The target was a phage protein from an unclassified member of the Caudoviricetes, possibly a single domain of a larger protein. Its binding site was an almost entirely helical surface on which aromatic and aliphatic side chains lay among several arginines. The binder was a nanobody of 121 residues, numbered here sequentially along the chain. All structures and outcomes described are model predictions, and none was measured experimentally.

Target sequence: MSARSKRIAQANREWAASLDELDRELFVAYNAPRLAQLHRAARRGDGDALHQARRLQSRLDACRKVSKQGLRNKY

Starting nanobody: QVQLQESGGGLVQAGGSLRLSCAASGRLYILEKAGWYRQAPGKERELVATISFEGDTDYADSVRGRFTIARDNAKNTVYLQMNSLNPEDTAVYYCNANVTGFFSPGIYNYWGQGTQVTVSS

Predicted starting complex, target first:
């Protein structure tokens, strides 16, 4: 994993952690279905859609990871 | 929708320091790449510094080593720390940022209204 990719992942985790749980849930609920649409456009050769899909995936992963950490800390 | 608001400008003596802030209104958005530009009277607006979402910075040669751009993603705020100011730094400083909303499919570019920085000799 490149140094830049690590910095992006870290920035997304910090951003996700700054949200309350409801805002993370809203982000995931709206944007998870969008990821499939972006991948379909990327398979048709839309390079901008591929870039957007990769960025969105990283943000969804960050939101889900932060929510899982919160759940574990409850127990 | 989103408004960028600069603050921290003012009058300072040469050799002094100022810290500019740029905050975006609202909470359901992501600040992407952001930057500071400046425009002195009778001159074209010029790029001062940029910072990417992940924290990668770039600077105009005229400010490198004296100015530092930083961001706080939790506060949706971008900062410009200006040290060793000289009269040639006198200008209106503008924040510019790309913004993505949680529910908006696009990335939109916004400018702030500007904040005056005046450096006296």
């Amino acid at each position: 994993m490149s140094a830049r990719s690590k910095r992006i992942a870290q920035a997304n985790r910090e951003w996700a952690a700054s949200l309350d749980e409801l805002d993370r849930e809203l982000f995931v609920a709206y944007n998870a279905p969008r990821l499939a649409q972006l991948h379909r456009a990327a398979r048709r050769g839309d390079g901008d859609a591929l870039h957007q899909a990769r960025r969105l995936q990283s943000r969804l992963d960050a939101c889900r990871k932060v929510s899982k950490q919160g759940l574990r800390n409850k127990y | 929708q989103v408004q960028l608001q600069e603050s921290g400008g003012g009058l300072v003596q040469a050799g002094g320091s100022l810290r500019l802030s740029c905050a975006a209104s609202g909470r359901l958005y992501i600040l992407e790449k952001a930057g500071w530009y400046r425009q002195a009277p009778g001159k074209e607006r010029e790029l001062v510094a940029t910072i990417s979402f992940e924290g990668d910075t770039d600077y105009a040669d005229s400010v490198r080593g004296r100015f530092t751009i930083a961001r706080d993603n939790a506060k949706n705020t971008v900062y410009l720390q200006m040290n060793s100011l000289n009269p040639e730094d006198t200008a209106v400083y503008y924040c510019n940022a790309n913004v993505t909303g949680f529910f908006s499919p696009g990335i939109y570019n916004y400018w702030g209204q500007g904040t005056q920085v005046t450096v006296s000799s």

In the starting complex, the nanobody's CDR1 placed Arg27 beside target Asp23, Ile30 against target Trp15 and Arg59, and Glu32 in salt bridges with target Arg55 and Arg59. CDR2 contributed Phe53, Glu54 and Asp56, and CDR3 contributed Phe102 and Phe103. Each mutant was made from, and compared with, the current lead, initially this design.

## Mutant 1: D56W+F102T

For the D56W+F102T mutant, the predicted affinity held roughly steady. In CDR2, Trp56 lay against target Arg7, replacing the aspartate's salt bridge. In CDR3, Phe102 had contacted target Trp15, Leu19 and Phe27 and made a backbone hydrogen bond to Asn31, whereas the smaller threonine reached only Phe27. Binder Phe103 exchanged target Tyr30 for Asp23 and Phe27, and binder Asn73 met target Trp15, which may have compensated. The starting design remained the lead.

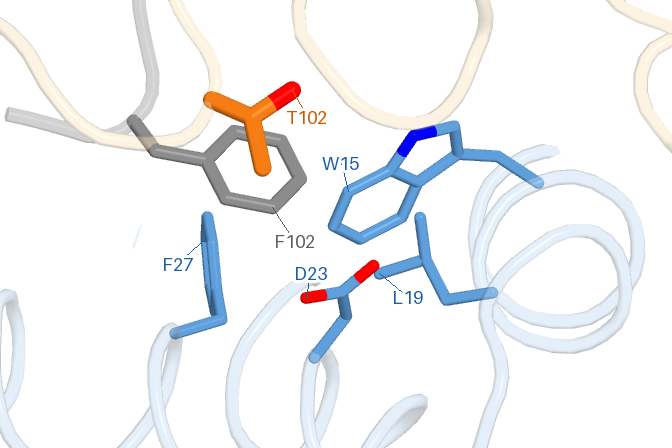
F102T near target Trp15, Leu19, Asp23 and Phe27, with the old side chain gray, the new one orange and target residues blue. Only one of the repeated predictions is pictured each time, with dashes for its possible hydrogen bonds; the text counts only contacts that most of the models share.

## Mutant 2: F53P

According to the model, F53P likely diminished binding greatly. The CDR2 phenylalanine had rested on target Ala11 and Asn12, and with proline the nanobody could not be placed reliably. Proline both removes the aromatic ring and restricts the backbone, and either might have been responsible.

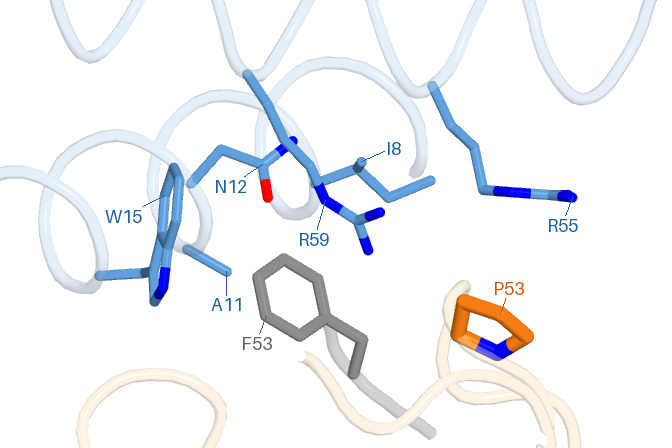
F53P with target residues including Ala11, Asn12 and Trp15.

## Mutant 3: F102Y

Under F102Y, predicted binding was worse. Tyr102 kept the phenylalanine's contacts with target Trp15, Leu19, Phe27 and Asn31 and added a hydrogen bond to Trp15, so the contacts did not explain the decline. Possibly the new bond failed to repay the cost of removing a hydroxyl from water.

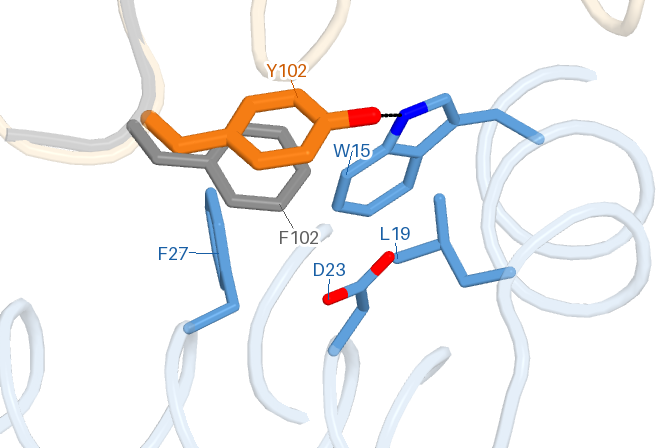
F102Y near target Trp15, Leu19, Asp23 and Phe27.

## Mutant 4: F53L

For modelled binding, F53L was strongly detrimental. Leucine retained the contact with target Ala11 but lost Asn12, while binder Glu54 gained packing against target Arg4. Hydrophobicity alone was apparently insufficient here, perhaps because a branched side chain cannot cover the helix as a flat ring does.

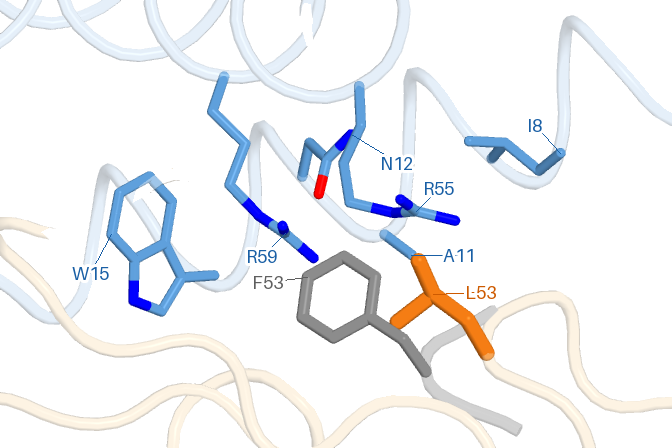
F53L with target residues including Ala11, Asn12 and Trp15.

## Mutant 5: I30R+F53T

With I30R+F53T, the nanobody was expected to bind far less strongly. Ile30 had lain against target Trp15 and Arg59, and Phe53 against Ala11 and Asn12, but the mutant gave no dependable binding mode. It introduced a positive charge near target Arg59 and removed the ring at binder position 53, effects that could not be separated.

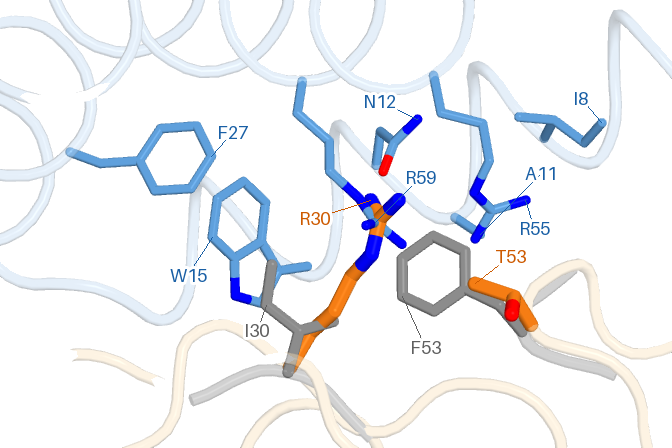
I30R+F53T laid onto the earlier design's pose, with target residues including Ala11, Asn12, Trp15 and Arg59.

## Mutant 6: F53M+G55N

The prediction was that F53M+G55N weakened binding greatly. Met53 reached target Ala11 and Asn12 just as phenylalanine had, and neither glycine nor asparagine at binder position 55 made a lasting contact. The contacts therefore left the loss unexplained. A flexible methionine may have substituted poorly for a rigid ring, or CDR2 may have needed its glycine.

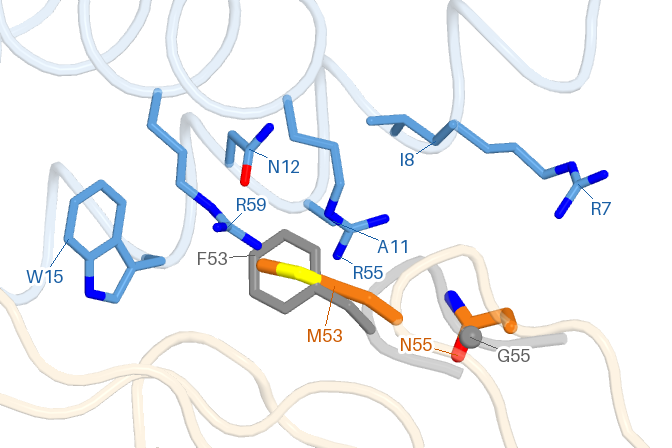
F53M+G55N with target residues including Arg7, Ala11 and Asn12.

## Mutant 7: I30K+E32P

For the I30K+E32P mutant, the computed affinity declined sharply, and the binding geometry became uncertain. Lysine replaced the isoleucine that had contacted target Trp15 and Arg59, while proline removed the carboxylate that had paired with target Arg55 and Arg59. Making CDR1 more positive opposite two arginines was a plausible cause, as was distortion of the backbone by proline.

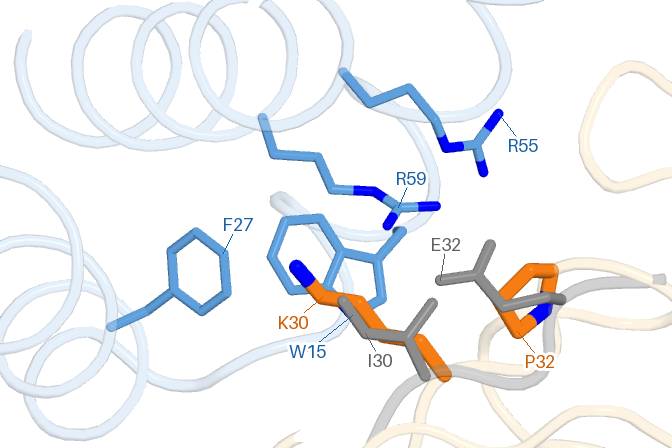
I30K+E32P laid onto the earlier design's pose, with target Trp15, Phe27, Arg55 and Arg59.

## Mutant 8: G55P

The model indicated that G55P likely diminished binding. Binder Gly55 had made no persistent contact, and proline only grazed target Arg7, while the adjacent binder Glu54 lost its packing against that arginine. Glycine may have allowed a CDR2 conformation that positioned the acidic residues on either side. The starting design was still the lead.

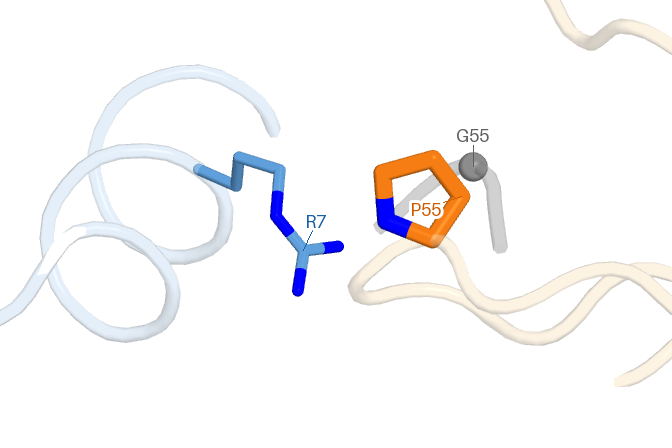
G55P near target Arg7.

## Mutant 9: N98D+N109D

Under N98D+N109D, predicted binding was better, and this mutant became the current lead. Neither CDR3 position made a stable contact before or after. Elsewhere, however, the nanobody engaged target Trp15 more fully, through a backbone hydrogen bond involving Tyr29 and packing by Phe53 and framework Asn73. The added negative charge may have suited the arginine-rich target at a distance, or subtly repositioned the loops. Neither mutation was tested alone.

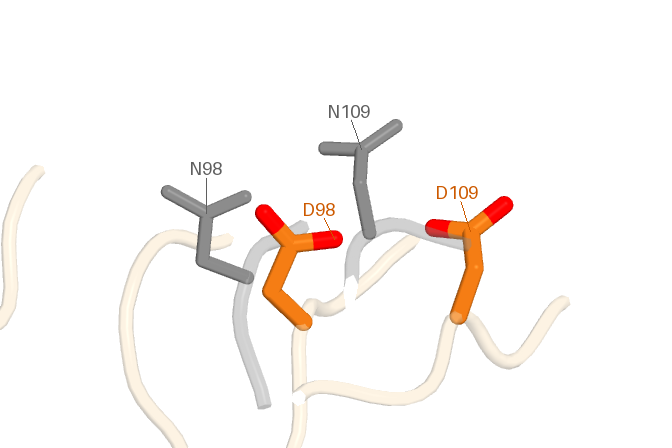
N98D+N109D, with no target residue close enough to be drawn.

## Mutant 10: D56E+F102L

In terms of computed binding, D56E+F102L was detrimental. In the current lead, Asp56 formed salt bridges with target Arg4 and Arg7, and the longer glutamate held neither despite its identical charge. Leu102 kept most of the phenylalanine's contacts but lost target Asp23. Binder Tyr29 and Phe53 also lost their interactions with target Trp15, and target Phe27 was contacted by binder Phe103 in place of Ile30. Either conservative mutation could have caused the decline, so both were discarded.

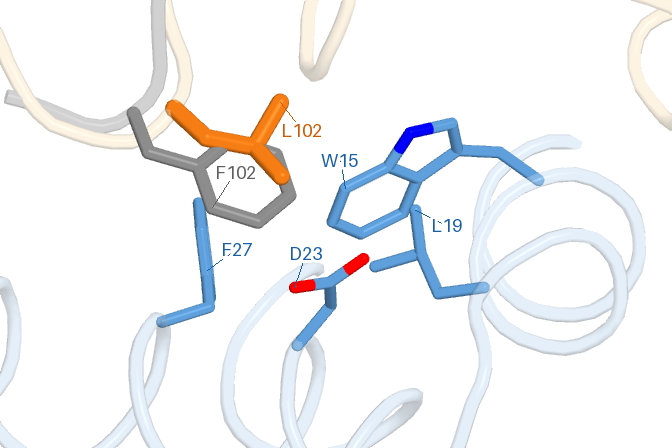
F102L near target Trp15, Leu19, Asp23 and Phe27.

## Mutant 11: G101F

Carrying G101F, the nanobody was expected to bind about as strongly as the current lead. Neither glycine nor phenylalanine at this CDR3 position engaged the target consistently. The ring appeared to be tolerated without adding to the interface, and the lead was unchanged.

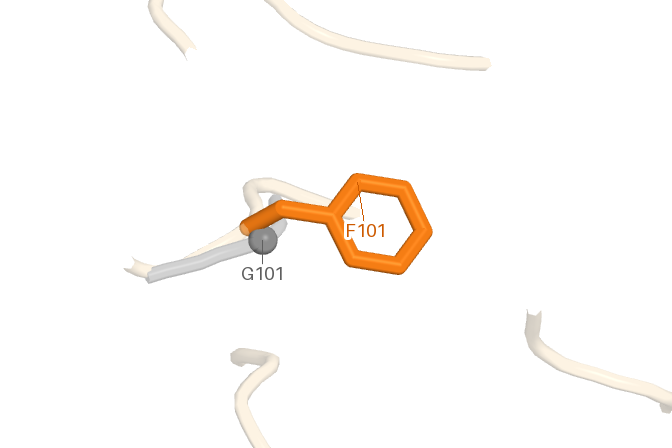
G101F, with no target residue close enough to be drawn.

## Mutant 12: L28F+I107E

The calculations suggested that L28F+I107E strengthened binding, and both mutations were carried forward. In CDR1, Leu28 had contacted target Asp23, and the larger phenylalanine extended to Leu26 as well. In CDR3, Ile107 had made no lasting contact, whereas glutamate formed a salt bridge with target Arg55. Broader nonpolar packing and a complementary charge were both reasonable sources of the gain, but their shares were unknown.

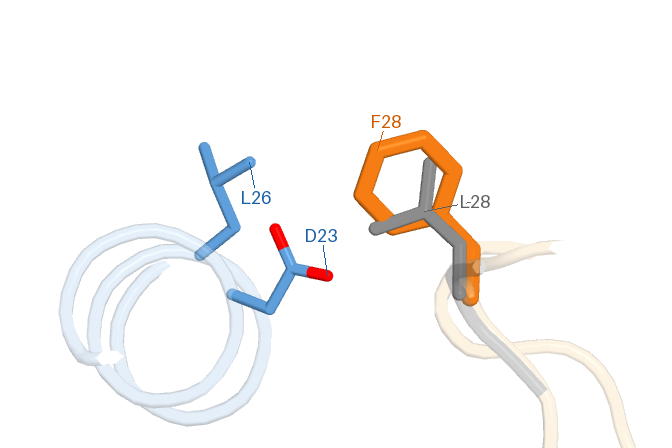
L28F near target Asp23 and Leu26.

## Mutant 13: G101F

For G101F, now made in the lead containing Phe28 and Glu107, the predicted affinity improved, and the mutant became the current lead. Phe101, like the glycine, made no stable contact itself. Binder Phe103 nevertheless gained a backbone hydrogen bond to target Tyr30, and binder Arg27 gained packing against target Asp23. Replacing a flexible glycine may have steadied CDR3. Since the same mutation had been neutral earlier, its value seemed to depend on the surrounding sequence.

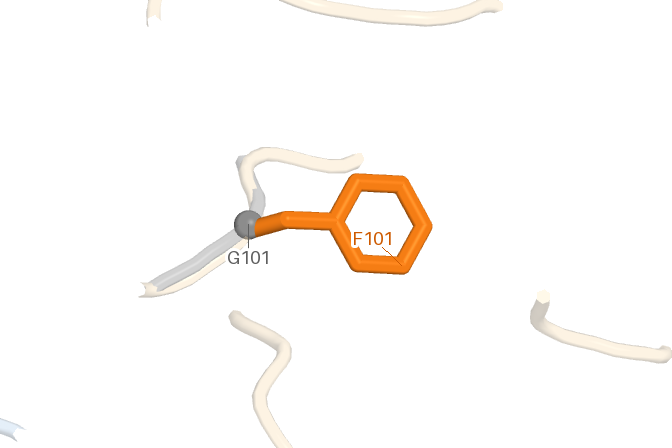
G101F, with no target residue near enough to be shown.

## Mutant 14: F101Y+E107V

By the model's account, F101Y+E107V likely diminished binding. Neither position contacted the target steadily before or after, since the Glu107 salt bridge had not persisted in the current lead. The losses lay elsewhere: packing of binder Arg27 against target Asp23 and of binder Asn73 against target Glu14, and the hydrogen bond between binder Tyr29 and target Trp15. Removing a negative charge or altering the shape of CDR3 might have contributed, but no direct contact accounted for the result.

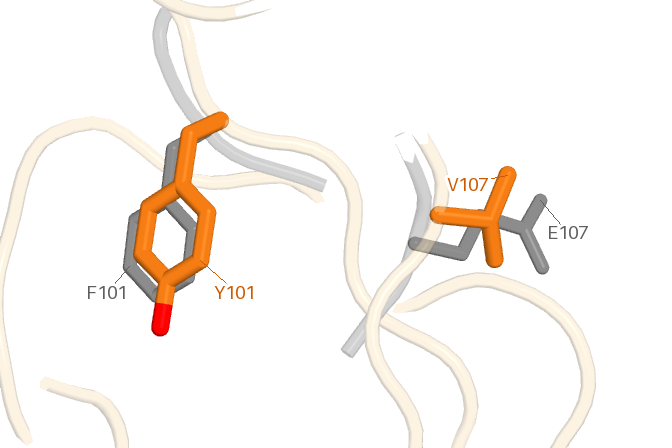
F101Y+E107V, with no target residue close enough to be drawn.

## Mutant 15: T100D

Under T100D, modelled binding was worse. Threonine and aspartate at this CDR3 position each only brushed target Arg59, so the new carboxylate gained no salt bridge, and binder Arg27 lost its packing against target Asp23. Extra negative charge was thus not favored everywhere, even near an arginine.

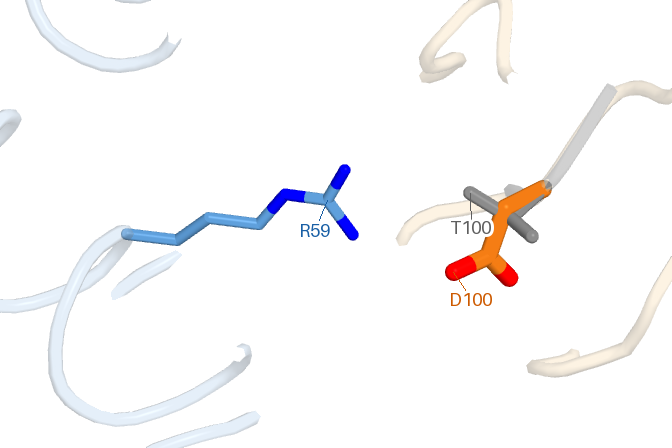
T100D near target Arg59.

## Mutant 16: Y29W+T100V

For predicted binding, Y29W+T100V was strongly detrimental. Tyr29 in CDR1 had made a backbone hydrogen bond with target Trp15, which the bulkier tryptophan scarcely reached. Val100 lost the threonine's slight contact with target Arg59, and the packing of binder Arg27 and Asn73 against target Asp23 and Glu14, respectively, also disappeared. The larger ring may have displaced CDR1, or the threonine hydroxyl, absent from both replacements tried, may have supported CDR3. The lead was retained.

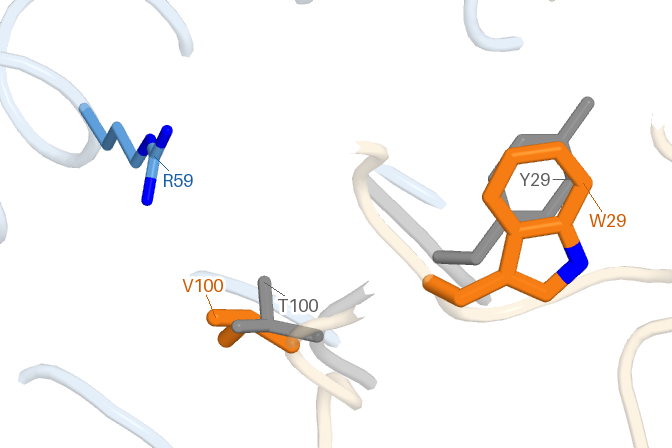
Y29W+T100V with target Arg59.

## The resulting design and its interface

The best design was mutant 13, which carried L28F+N98D+G101F+I107E+N109D. It was predicted to bind far better than the starting nanobody, with a confidently modelled interface.

Final sequence: QVQLQESGGGLVQAGGSLRLSCAASGRFYILEKAGWYRQAPGKERELVATISFEGDTDYADSVRGRFTIARDNAKNTVYLQMNSLNPEDTAVYYCNADVTFFFSPGEYDYWGQGTQVTVSS

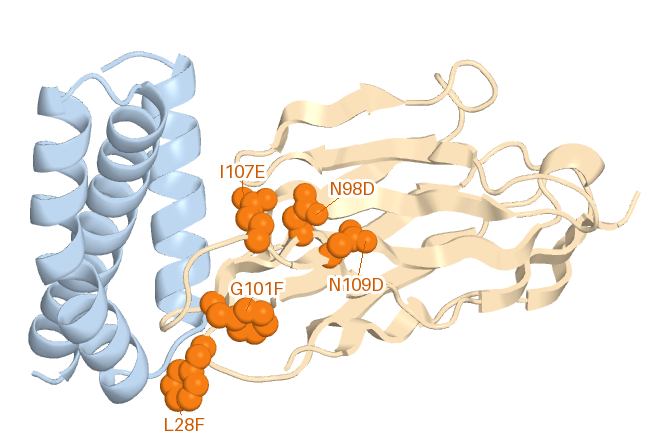
The whole final complex, with the target pale blue, the binder pale orange and side chains that differ from the start as orange spheres.

The predictions favored a nonpolar center on the target's helices. Binder Phe53 covered target Ala11, Asn12 and Trp15, and every mutant lacking that ring fared far worse. Binder Ile30 and Phe102 shared target Trp15 and Phe27, while binder Phe28 and Phe103 met target Leu26. Phenylalanine was preferred to tyrosine at position 102, although threonine was tolerated alongside D56W. Binder Tyr29 and framework Asn73, Ala74 and Asn76 completed the contacts along the target helix from Ala11 to Ser18.

Around this center, the predictions favored complementary charges: binder Glu32 against target Arg55 and Arg59, binder Glu54 and Asp56 against target Arg4 and Arg7, and binder Arg27 against target Asp23. In CDR3 they favored acidic residues at positions 98, 107 and 109, each tested only in combination, together with Phe101. They argued against replacing Phe53, Gly55 or Thr100 and, less directly because the mutations came in pairs, against a basic residue at binder position 30, proline at 32 or tryptophan at 29.